# How a nanobody reads the strands and loops of a DUF4377 domain

The target is a DUF4377 domain-containing protein from a Poribacteria bacterium, and the binder is a nanobody. The structures and binding outcomes described here are all computational predictions, not measurements. Numbering simply runs sequentially along each chain, without an antibody numbering scheme.

Target sequence: MRFLLIFTLLFLSACGVENPFSSIVGDKEHIEIITIGPYTELCHDAHFERPCMVEYNEDSERWEFFYESIQGFDFEPGFIYTLKVRLEDRGTEIQDVGRYAYHLVELIEKKPAPDDFSYNW

Starting nanobody: QVQLVESGGGLVQAGGSLRLSCAASGYTDGIQQMGWFRQAPGKEREGVAAMRFKGGIPLYADSVKGRFTISRDKGKNTVYLQMDSLKPEDTATYYCAAETLSPSGLYSYHWGQGTQVTVSS

Predicted starting complex, target first:
Amino acid sequence: MRFLLIFTLLFLSACGVENPFSSIVGDKEHIEIITIGPYTELCHDAHFERPCMVEYNEDSERWEFFYESIQGFDFEPGFIYTLKVRLEDRGTEIQDVGRYAYHLVELIEKKPAPDDFSYNW
Amino acid sequence: QVQLVESGGGLVQAGGSLRLSCAASGYTDGIQQMGWFRQAPGKEREGVAAMRFKGGIPLYADSVKGRFTISRDKGKNTVYLQMDSLKPEDTATYYCAAETLSPSGLYSYHWGQGTQVTVSS
Repeated sequence: MRFLLIFTLLFLSACGVENPFSSIVGDKEHIEIITIGPYTELCHDAHFERPCMVEYNEDSERWEFFYESIQGFDFEPGFIYTLKVRLEDRGTEIQDVGRYAYHLVELIEKKPAPDDFSYNW
Repeated sequence: QVQLVESGGGLVQAGGSLRLSCAASGYTDGIQQMGWFRQAPGKEREGVAAMRFKGGIPLYADSVKGRFTISRDKGKNTVYLQMDSLKPEDTATYYCAAETLSPSGLYSYHWGQGTQVTVSS
């Protein structure tokens, strides 16, 4: 009976795509600073719609959907956030889930959005 | 398809410097980060450095911290690796890699052909 369970687990683990970038630093050392917008927006994730947070892309100077959740972060609408987060690679066996788990390390700034705020999609 | 082309490799004495470049072309939408990896003969490929295009803190393997610097010009699809205080142990083929995120939320990884770095005693 234990051999059947092992065989099933091995079969399921064959479906992932390896992330080479996770080998550069350990999960404890993968720190990012991100900017989260003040309102969730409906996003399309494969075959369904859901409210997503929105991240500012400093390179393109545009807001982009943020498809993940941030563990330990209490999102309150109406504020622009600057967050220090730690990224954890969930591994290559996880499908249809974001590759990175985000963990709040520090809320750097929480400021009210302007009354006329727009993502300008 | 994203194409990555490395350049700047060569032969240098220990203690010297080299600057690698990696230009991304083709379908460059969705690039999330780019980085450098290396492989010496008979060894596994290892991560060296990476940076996110959205901003954030560059990542470095412990073996290169303080000696190597990854950079890019804002809004450009070229990343650089400045390698200072080179050691014979840095001898390897250096590969550029890119992480892309599709509109459907799927991550993909793309590799260049590599450029040789040889550090002599």

## How the starting design sits

In the starting model, target Phe21 is a central apolar contact. The binder's Gln33 (CDR1), Phe37 (framework), Ala50 (CDR2), and Ala97, Glu99 and Tyr109 (CDR3) all touch it. Glu99 also hydrogen-bonds to target Tyr100, and Tyr109 to target Asn19 and Arg99.

CDR2 lies along a more acidic stretch. Binder Lys54 forms a salt bridge with target Glu55, and Arg52 rests against Glu32. Nearby, framework Arg72 and Lys74 form salt bridges with target Asp59 and Glu61.

## CDR1 over Phe21

The first round makes one mutation, Gln33 to Thr. Its likely effect is that binding gets weaker, so the parent sequence stays as it is. Gln33 lies against target Phe21, and so does Thr33. Thr is the smaller residue and probably covers less of the ring, which may be why the same contact is worth less.

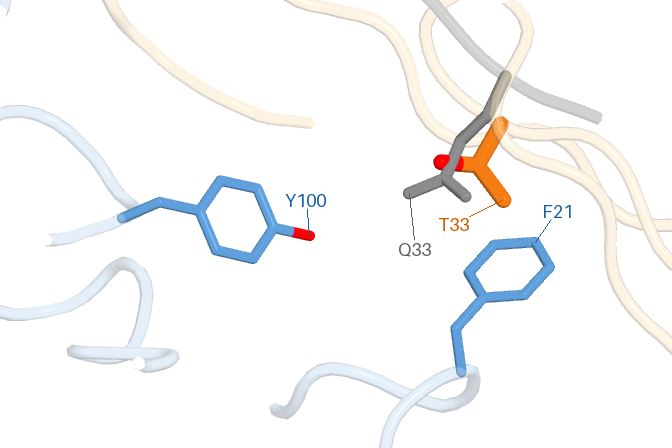
Gln33 to Thr, with the old side chain in gray, the new one in orange, and target residues Phe21 and Tyr100 in blue. Dashes in these pictures mark polar contacts in a single prediction; only those that persist from model to model count as bonds in the text.

## CDR2 and the end of CDR3

Carrying Leu59 to Asp and Tyr109 to Asn, the binder is predicted to form an interaction with the target that roughly matches that of the parent sequence, and the pair is not kept. Leu59 packs against target Val25 and His30, whereas Asp59 only grazes Ile24 and His30. Asn109 keeps Pro20 but gives up Tyr109's other contacts, including the hydrogen bonds to Asn19 and Arg99. A new contact between binder Leu106 and target Ala46 may offset some of this, but the contacts don't really explain so even a result.

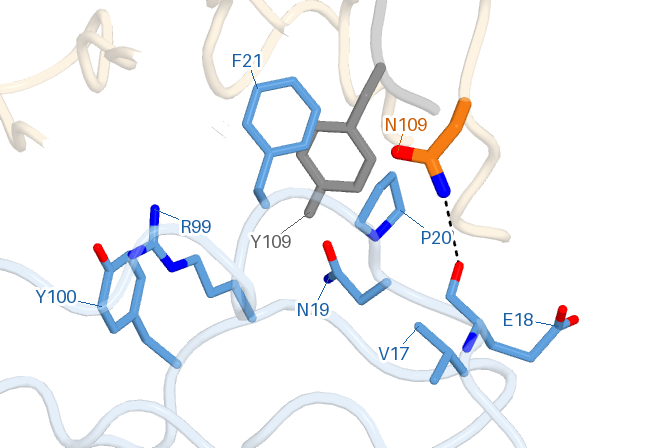
Tyr109 to Asn, shown with target residues Asn19, Pro20, Phe21 and Arg99.

The next round pairs Arg52 to Lys with Gly55 to Asp. The binder with these mutations should bind the target less avidly than the parent sequence, which stays in place. Arg52 packs on target Glu32, while Gly55 has no lasting contact. The model does not place either new side chain reliably, so the cause stays open. One possibility is that Asp55 adds negative charge to a region already holding target Glu32 and Glu55.

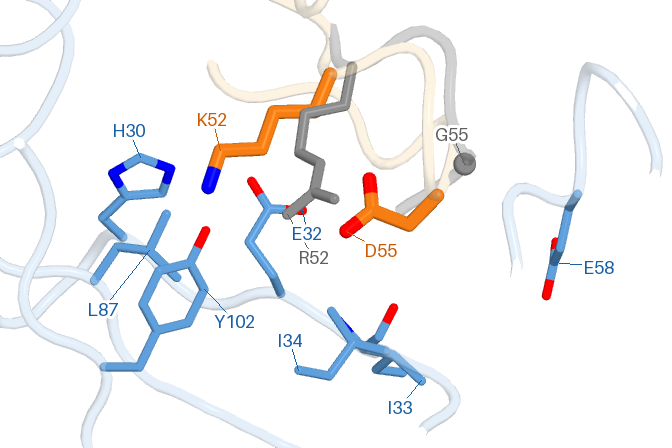
Arg52 to Lys and Gly55 to Asp, shown with target residues His30, Glu32, Glu58 and Tyr102.

Leu59 and Tyr109 are changed again, this time both to Phe. The likely effect of Leu59 to Phe with Tyr109 to Phe is that binding gets weaker, and the parent sequence is unchanged. Phe59 keeps target Val25 but swaps His30 for Lys28. Phe109 still packs on Asn19, Pro20 and Phe21, yet loses Arg99 and both hydrogen bonds. The missing hydroxyl is a plausible cost, though the change at 59 could contribute too.

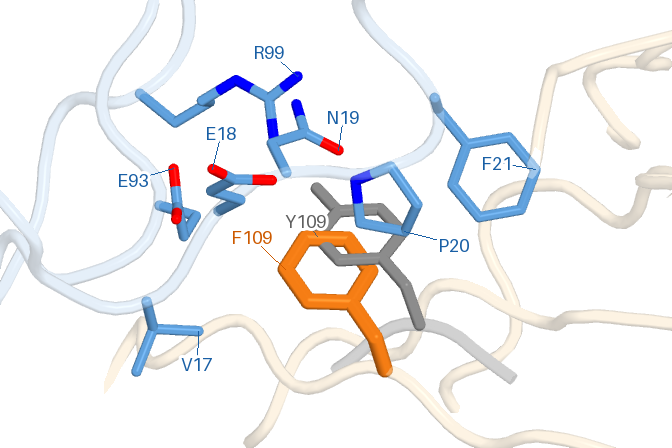
Tyr109 to Phe, shown with target residues Asn19, Pro20, Phe21 and Arg99.

## The tip of CDR2

Carrying Phe53 to Trp and Gly56 to Ile, the binder is predicted to form an interaction with the target that is far stronger than that of the parent sequence. Both mutations are kept. Phe53 hardly meets target Asp59, whereas Trp53 hydrogen-bonds to it. Gly56 has no steady contact, whereas Ile56 packs on Ile31 and Ile33 and pairs backbone to backbone with Ile31. An apolar side chain suits these isoleucines, but the mutations arrive together, so neither can claim the gain alone.

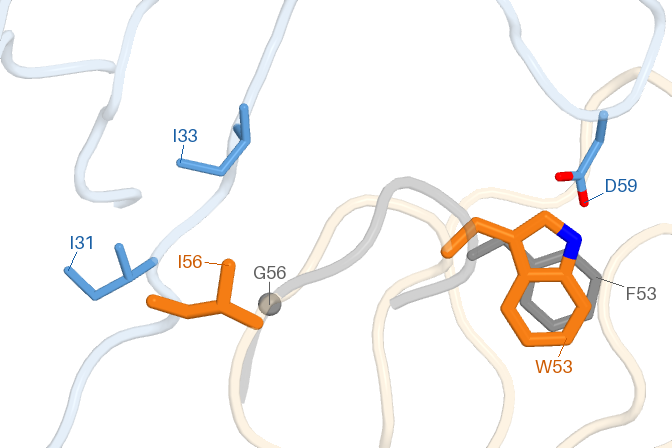
Phe53 to Trp and Gly56 to Ile, shown with target residues Ile31, Ile33 and Asp59.

On this new parent sequence, the next round combines Gly55 to Val with Tyr109 to Glu. The binder with both should bind the target less avidly than the parent sequence, and neither is kept. Val55 settles on target Glu32, where Gly55 made only slight contact. Glu109 gains a salt bridge with Arg99 and still touches Pro20 and Phe21, but loses Tyr109's hydrogen bond to Asn19. An apolar Val against a charged Glu is a poor match, and the new salt bridge apparently doesn't make up for the losses.

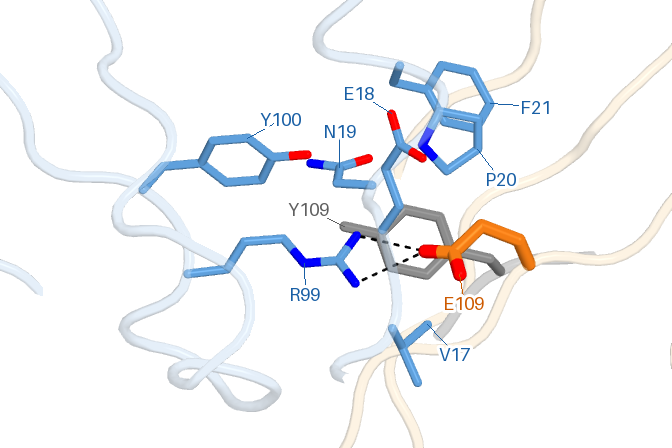
Tyr109 to Glu, shown with target residues Asn19, Pro20, Phe21 and Arg99.

## Along CDR3

The likely effect of Ser104 to Arg is that binding gets stronger, and Arg104 joins the parent sequence. Ser104 only brushes target His44, Asp45 and Tyr67. Arg104's side chain hydrogen-bonds to the backbone of Asp45, and its own backbone pairs with that of Ala46. The longer, polar side chain probably helps by reaching a partner that Ser does not. The gain comes even though Trp53 loses its hydrogen bond to Asp59.

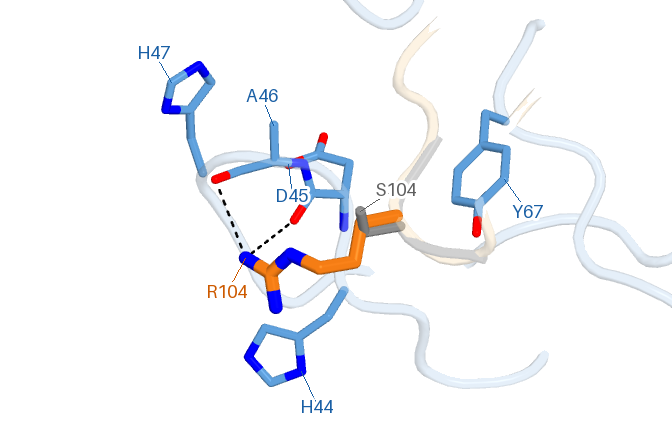
Ser104 to Arg, shown with target residues His44, Asp45, Ala46 and Tyr67.

Carrying Tyr107 to Phe, the binder is predicted to form an interaction with the target that is far weaker than that of the parent sequence, so Tyr107 stays. It packs on target Asp96, Arg99 and Tyr100; Phe107 has no dependable placement. Only a hydroxyl has been removed, which suggests that this polar group matters, although the parent's contacts at this stage show no partner for it.

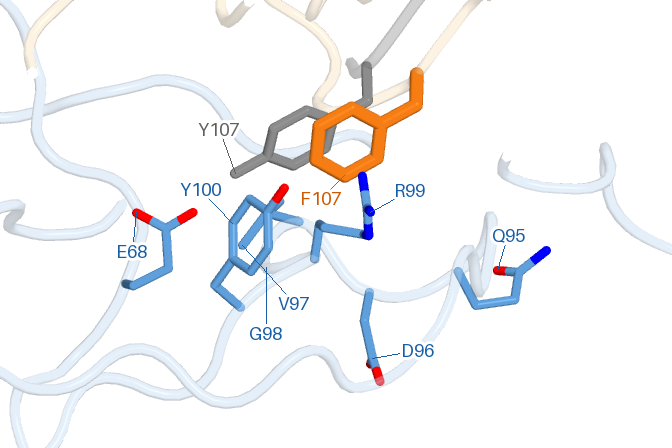
Tyr107 to Phe, shown with target residues Glu68, Gln95, Asp96, Arg99 and Tyr100.

Ala97 to Val and Glu99 to Asp come next, as a pair. The binder with them should bind the target far less avidly than the parent sequence, and both are dropped. Ala97 packs on Phe21; Glu99 touches Phe21 and hydrogen-bonds to Tyr100. Neither replacement is modelled with confidence. Val is bulkier than Ala and Asp shorter than Glu, so either change could upset the fit, and this round cannot separate them.

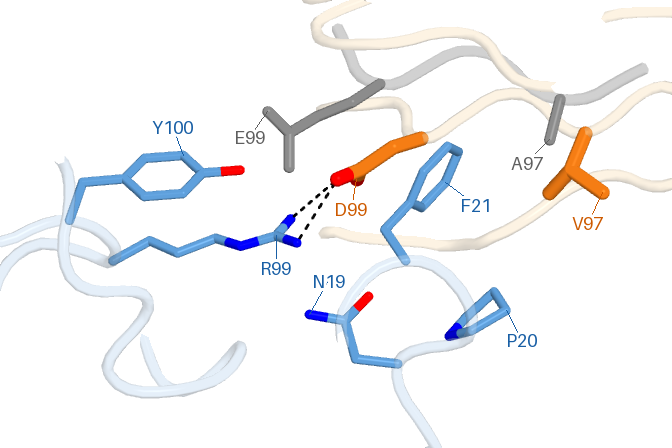
Ala97 to Val and Glu99 to Asp, shown with target residues Phe21, Arg99 and Tyr100.

The likely effect of Leu106 to Ser with Tyr107 to Phe is that binding gets far weaker, and the parent sequence stands. Leu106 packs on target Ala46 and Asp96, and Tyr107 on Asp96, Arg99 and Tyr100. Neither new side chain has a trustworthy position. Phe107 alone is already predicted to be very costly, so the share due to Ser106 is unclear.

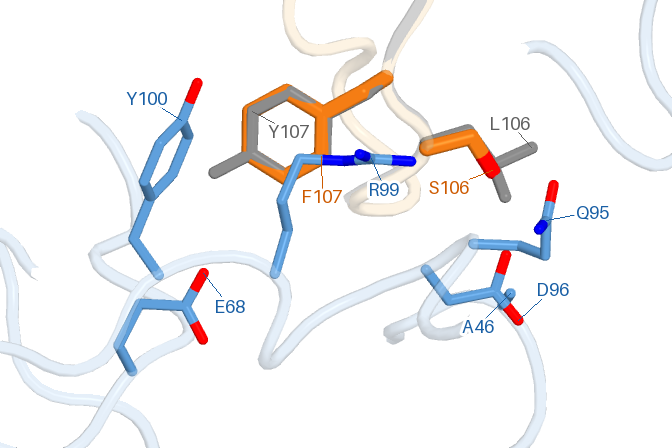
Leu106 to Ser and Tyr107 to Phe, shown with target residues Ala46, Asp96, Arg99 and Tyr100.

Carrying Gln32 to Arg and Tyr107 to Phe, the binder is predicted to form an interaction with the target that is weaker than that of the parent sequence; neither mutation is kept. Gln32 has no steady contact, while Arg32 forms a salt bridge with target Glu64. Phe107 is placed this time, touching Gln95, Arg99 and Tyr100 and pairing with Gln95 through the backbone, but it leaves Asp96. Arg104 also loses its hydrogen bond to the backbone of Asp45. The added charge pair may soften the loss at 107 without cancelling it.

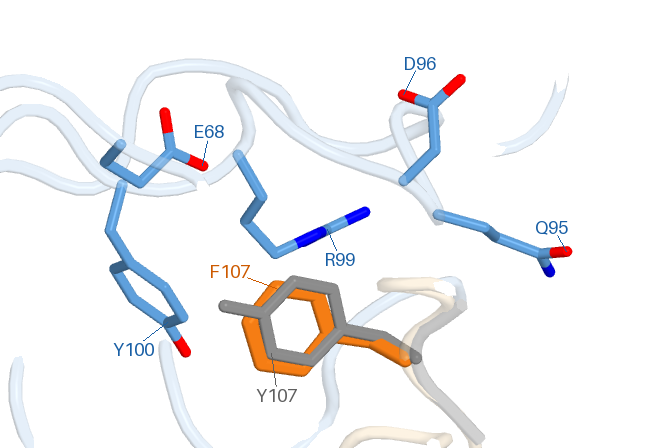
Tyr107 to Phe, made alongside Gln32 to Arg, shown with target residues Gln95, Asp96, Arg99 and Tyr100.

Phe107 appears once more, now with Leu101 to Ile. The binder with Leu101 to Ile and Tyr107 to Phe should bind the target far less avidly than the parent sequence, which remains unchanged. Leu101 packs on target Tyr67, and Tyr107 makes its usual contacts with Asp96, Arg99 and Tyr100. Neither replacement is confidently positioned, and the pair alone does not show what Ile101 contributes.

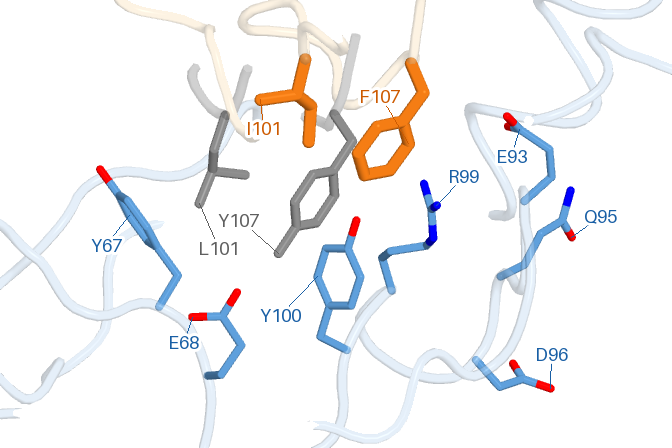
Leu101 to Ile and Tyr107 to Phe, shown with target residues Tyr67, Asp96, Arg99 and Tyr100.

Leu101 to Ile is then made by itself. Its likely effect is that binding gets far weaker, and Leu101 stays. Ile101 still packs on target Tyr67, but the binder as a whole shifts. Gln33 loses its hydrogen bond to Tyr100, and Asp29 its salt bridge with Arg62. Ile is as apolar as Leu but differently branched, so shape rather than polarity is the likelier problem.

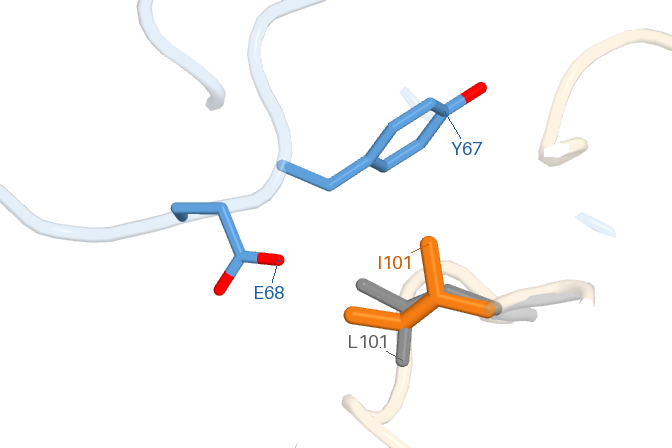
Leu101 to Ile, shown with target residues Tyr67 and Glu68.

## CDR1 and CDR2 beside the acidic residues

Carrying Gly30 to Asn and Gln32 to Arg, the binder is predicted to form an interaction with the target that is about as strong as that of the parent sequence, and the pair is not kept. Neither Gly30 nor Asn30 makes a steady contact. Gln32 has none either, but Arg32 forms salt bridges with target Glu55 and Glu64. The charges match well, yet freeing them from water has a cost, which may be why little is gained.

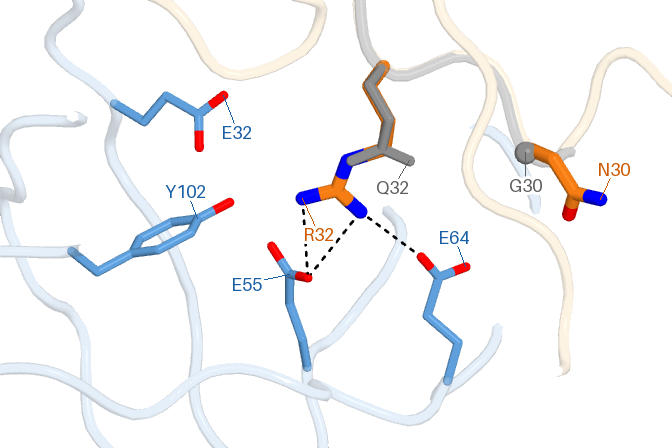
Gly30 to Asn and Gln32 to Arg, shown with target residues Glu32, Glu55, Glu64 and Tyr102.

The following round joins Trp53 to Ser with Lys54 to Tyr. The binder with both should bind the target more avidly than the parent sequence, and both are kept. Trp53 by now barely meets Asp59, while Ser53 pairs through its backbone with Glu58 and Asp59. Lys54 gives up its salt bridge with Glu55, and Tyr54 instead packs on Glu55, Asn57 and Glu64 and hydrogen-bonds to Glu64. Tyr can offer both a ring and a hydroxyl here, which may outweigh the lost charge pair, but the two mutations are not tested apart.

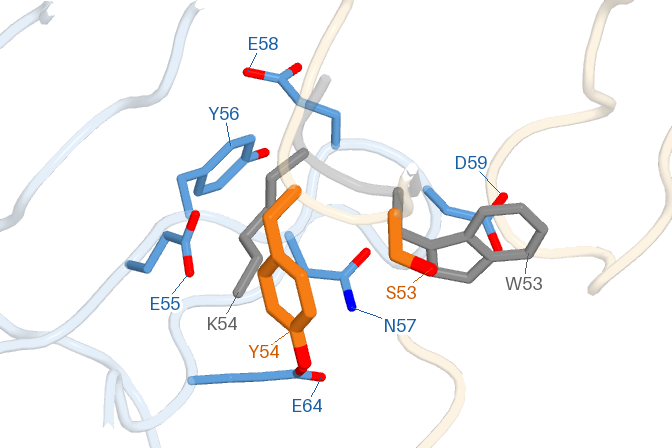
Trp53 to Ser and Lys54 to Tyr, shown with target residues Glu55, Asn57, Glu58, Asp59 and Glu64.

## Leu59 and the CDR3 turn

The likely effect of Leu59 to Lys with Gly105 to Tyr is that binding gets far weaker, and the parent sequence is retained. Lys59 keeps Leu59's contact with target His30. Gly105 pairs backbone to backbone with Val97; Tyr105 instead packs on Tyr67, Asp96, Val97 and Gly98 and hydrogen-bonds to Arg50. Meanwhile Tyr107 loses its backbone pairing with Gln95, and Asp62 its salt bridge with Lys28. The large side chain at 105 may disturb its neighbors more than its own contacts repay.

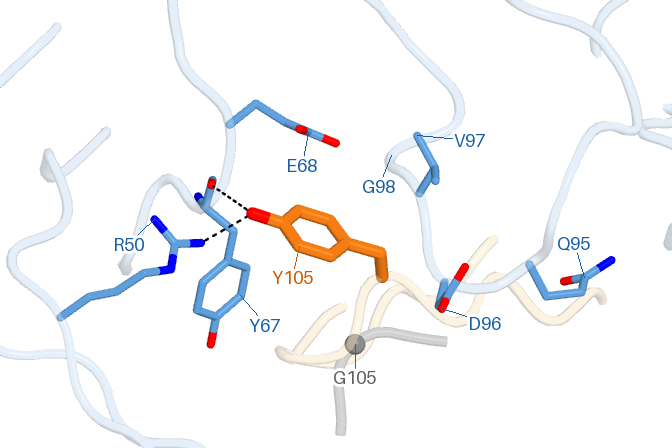
Gly105 to Tyr, shown with target residues Arg50, Tyr67, Asp96, Val97 and Gly98.

## The best design

The best design is the parent sequence from that last round. It differs from the start by Phe53 to Ser, Lys54 to Tyr, Gly56 to Ile and Ser104 to Arg, and is predicted to bind far more strongly than the starting nanobody.

Final nanobody: QVQLVESGGGLVQAGGSLRLSCAASGYTDGIQQMGWFRQAPGKEREGVAAMRSYGIIPLYADSVKGRFTISRDKGKNTVYLQMDSLKPEDTATYYCAAETLSPRGLYSYHWGQGTQVTVSS

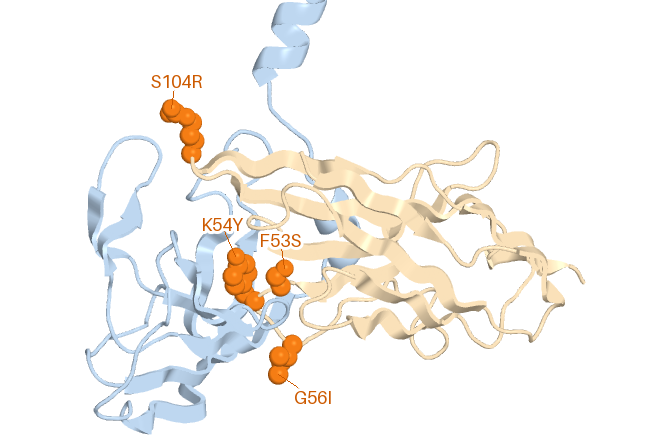
The whole final complex, with the target in pale blue, the binder in pale orange, and the side chains that differ from the start as orange spheres.

## What this target wants from a binder

The predictions favor an apolar center over target Phe21, built from Phe37, Ala50 and Ala97, with Gln33 and Glu99 adding hydrogen bonds to Tyr100. Gln33 is better kept than cut to Thr. Ala97 and Glu99 are also best left alone, though they were changed only together.

In CDR2, they favor an apolar residue such as Ile at 56, facing the target's Ile33, a small Ser at 53, and Tyr at 54 beside Glu55 and Glu64. These gains came in pairs, so each residue's share is uncertain. Gly55 looks best left as Gly, since both rounds that replaced it did worse, each with a second mutation. Position 59 is unsettled, because it never changed alone.

CDR3 is the least forgiving part. Tyr107 seems to need its hydroxyl: every round with Phe there is predicted to be weaker, and in the final model Tyr107 hydrogen-bonds to target Glu68. Leu101 should stay Leu, and Gly105 is a risky place for bulk. Arg104 is predicted to help on its own, although its contacts are not among the steady ones in the final model. At 109, Tyr remains the safest choice: Phe and Glu came with weaker predicted binding and Asn with no change, always beside another mutation.

The broader lesson is to avoid judging a mutation by its new contacts alone. A salt bridge from Arg32 or a well-packed Tyr105 can look attractive and still bring no predicted gain.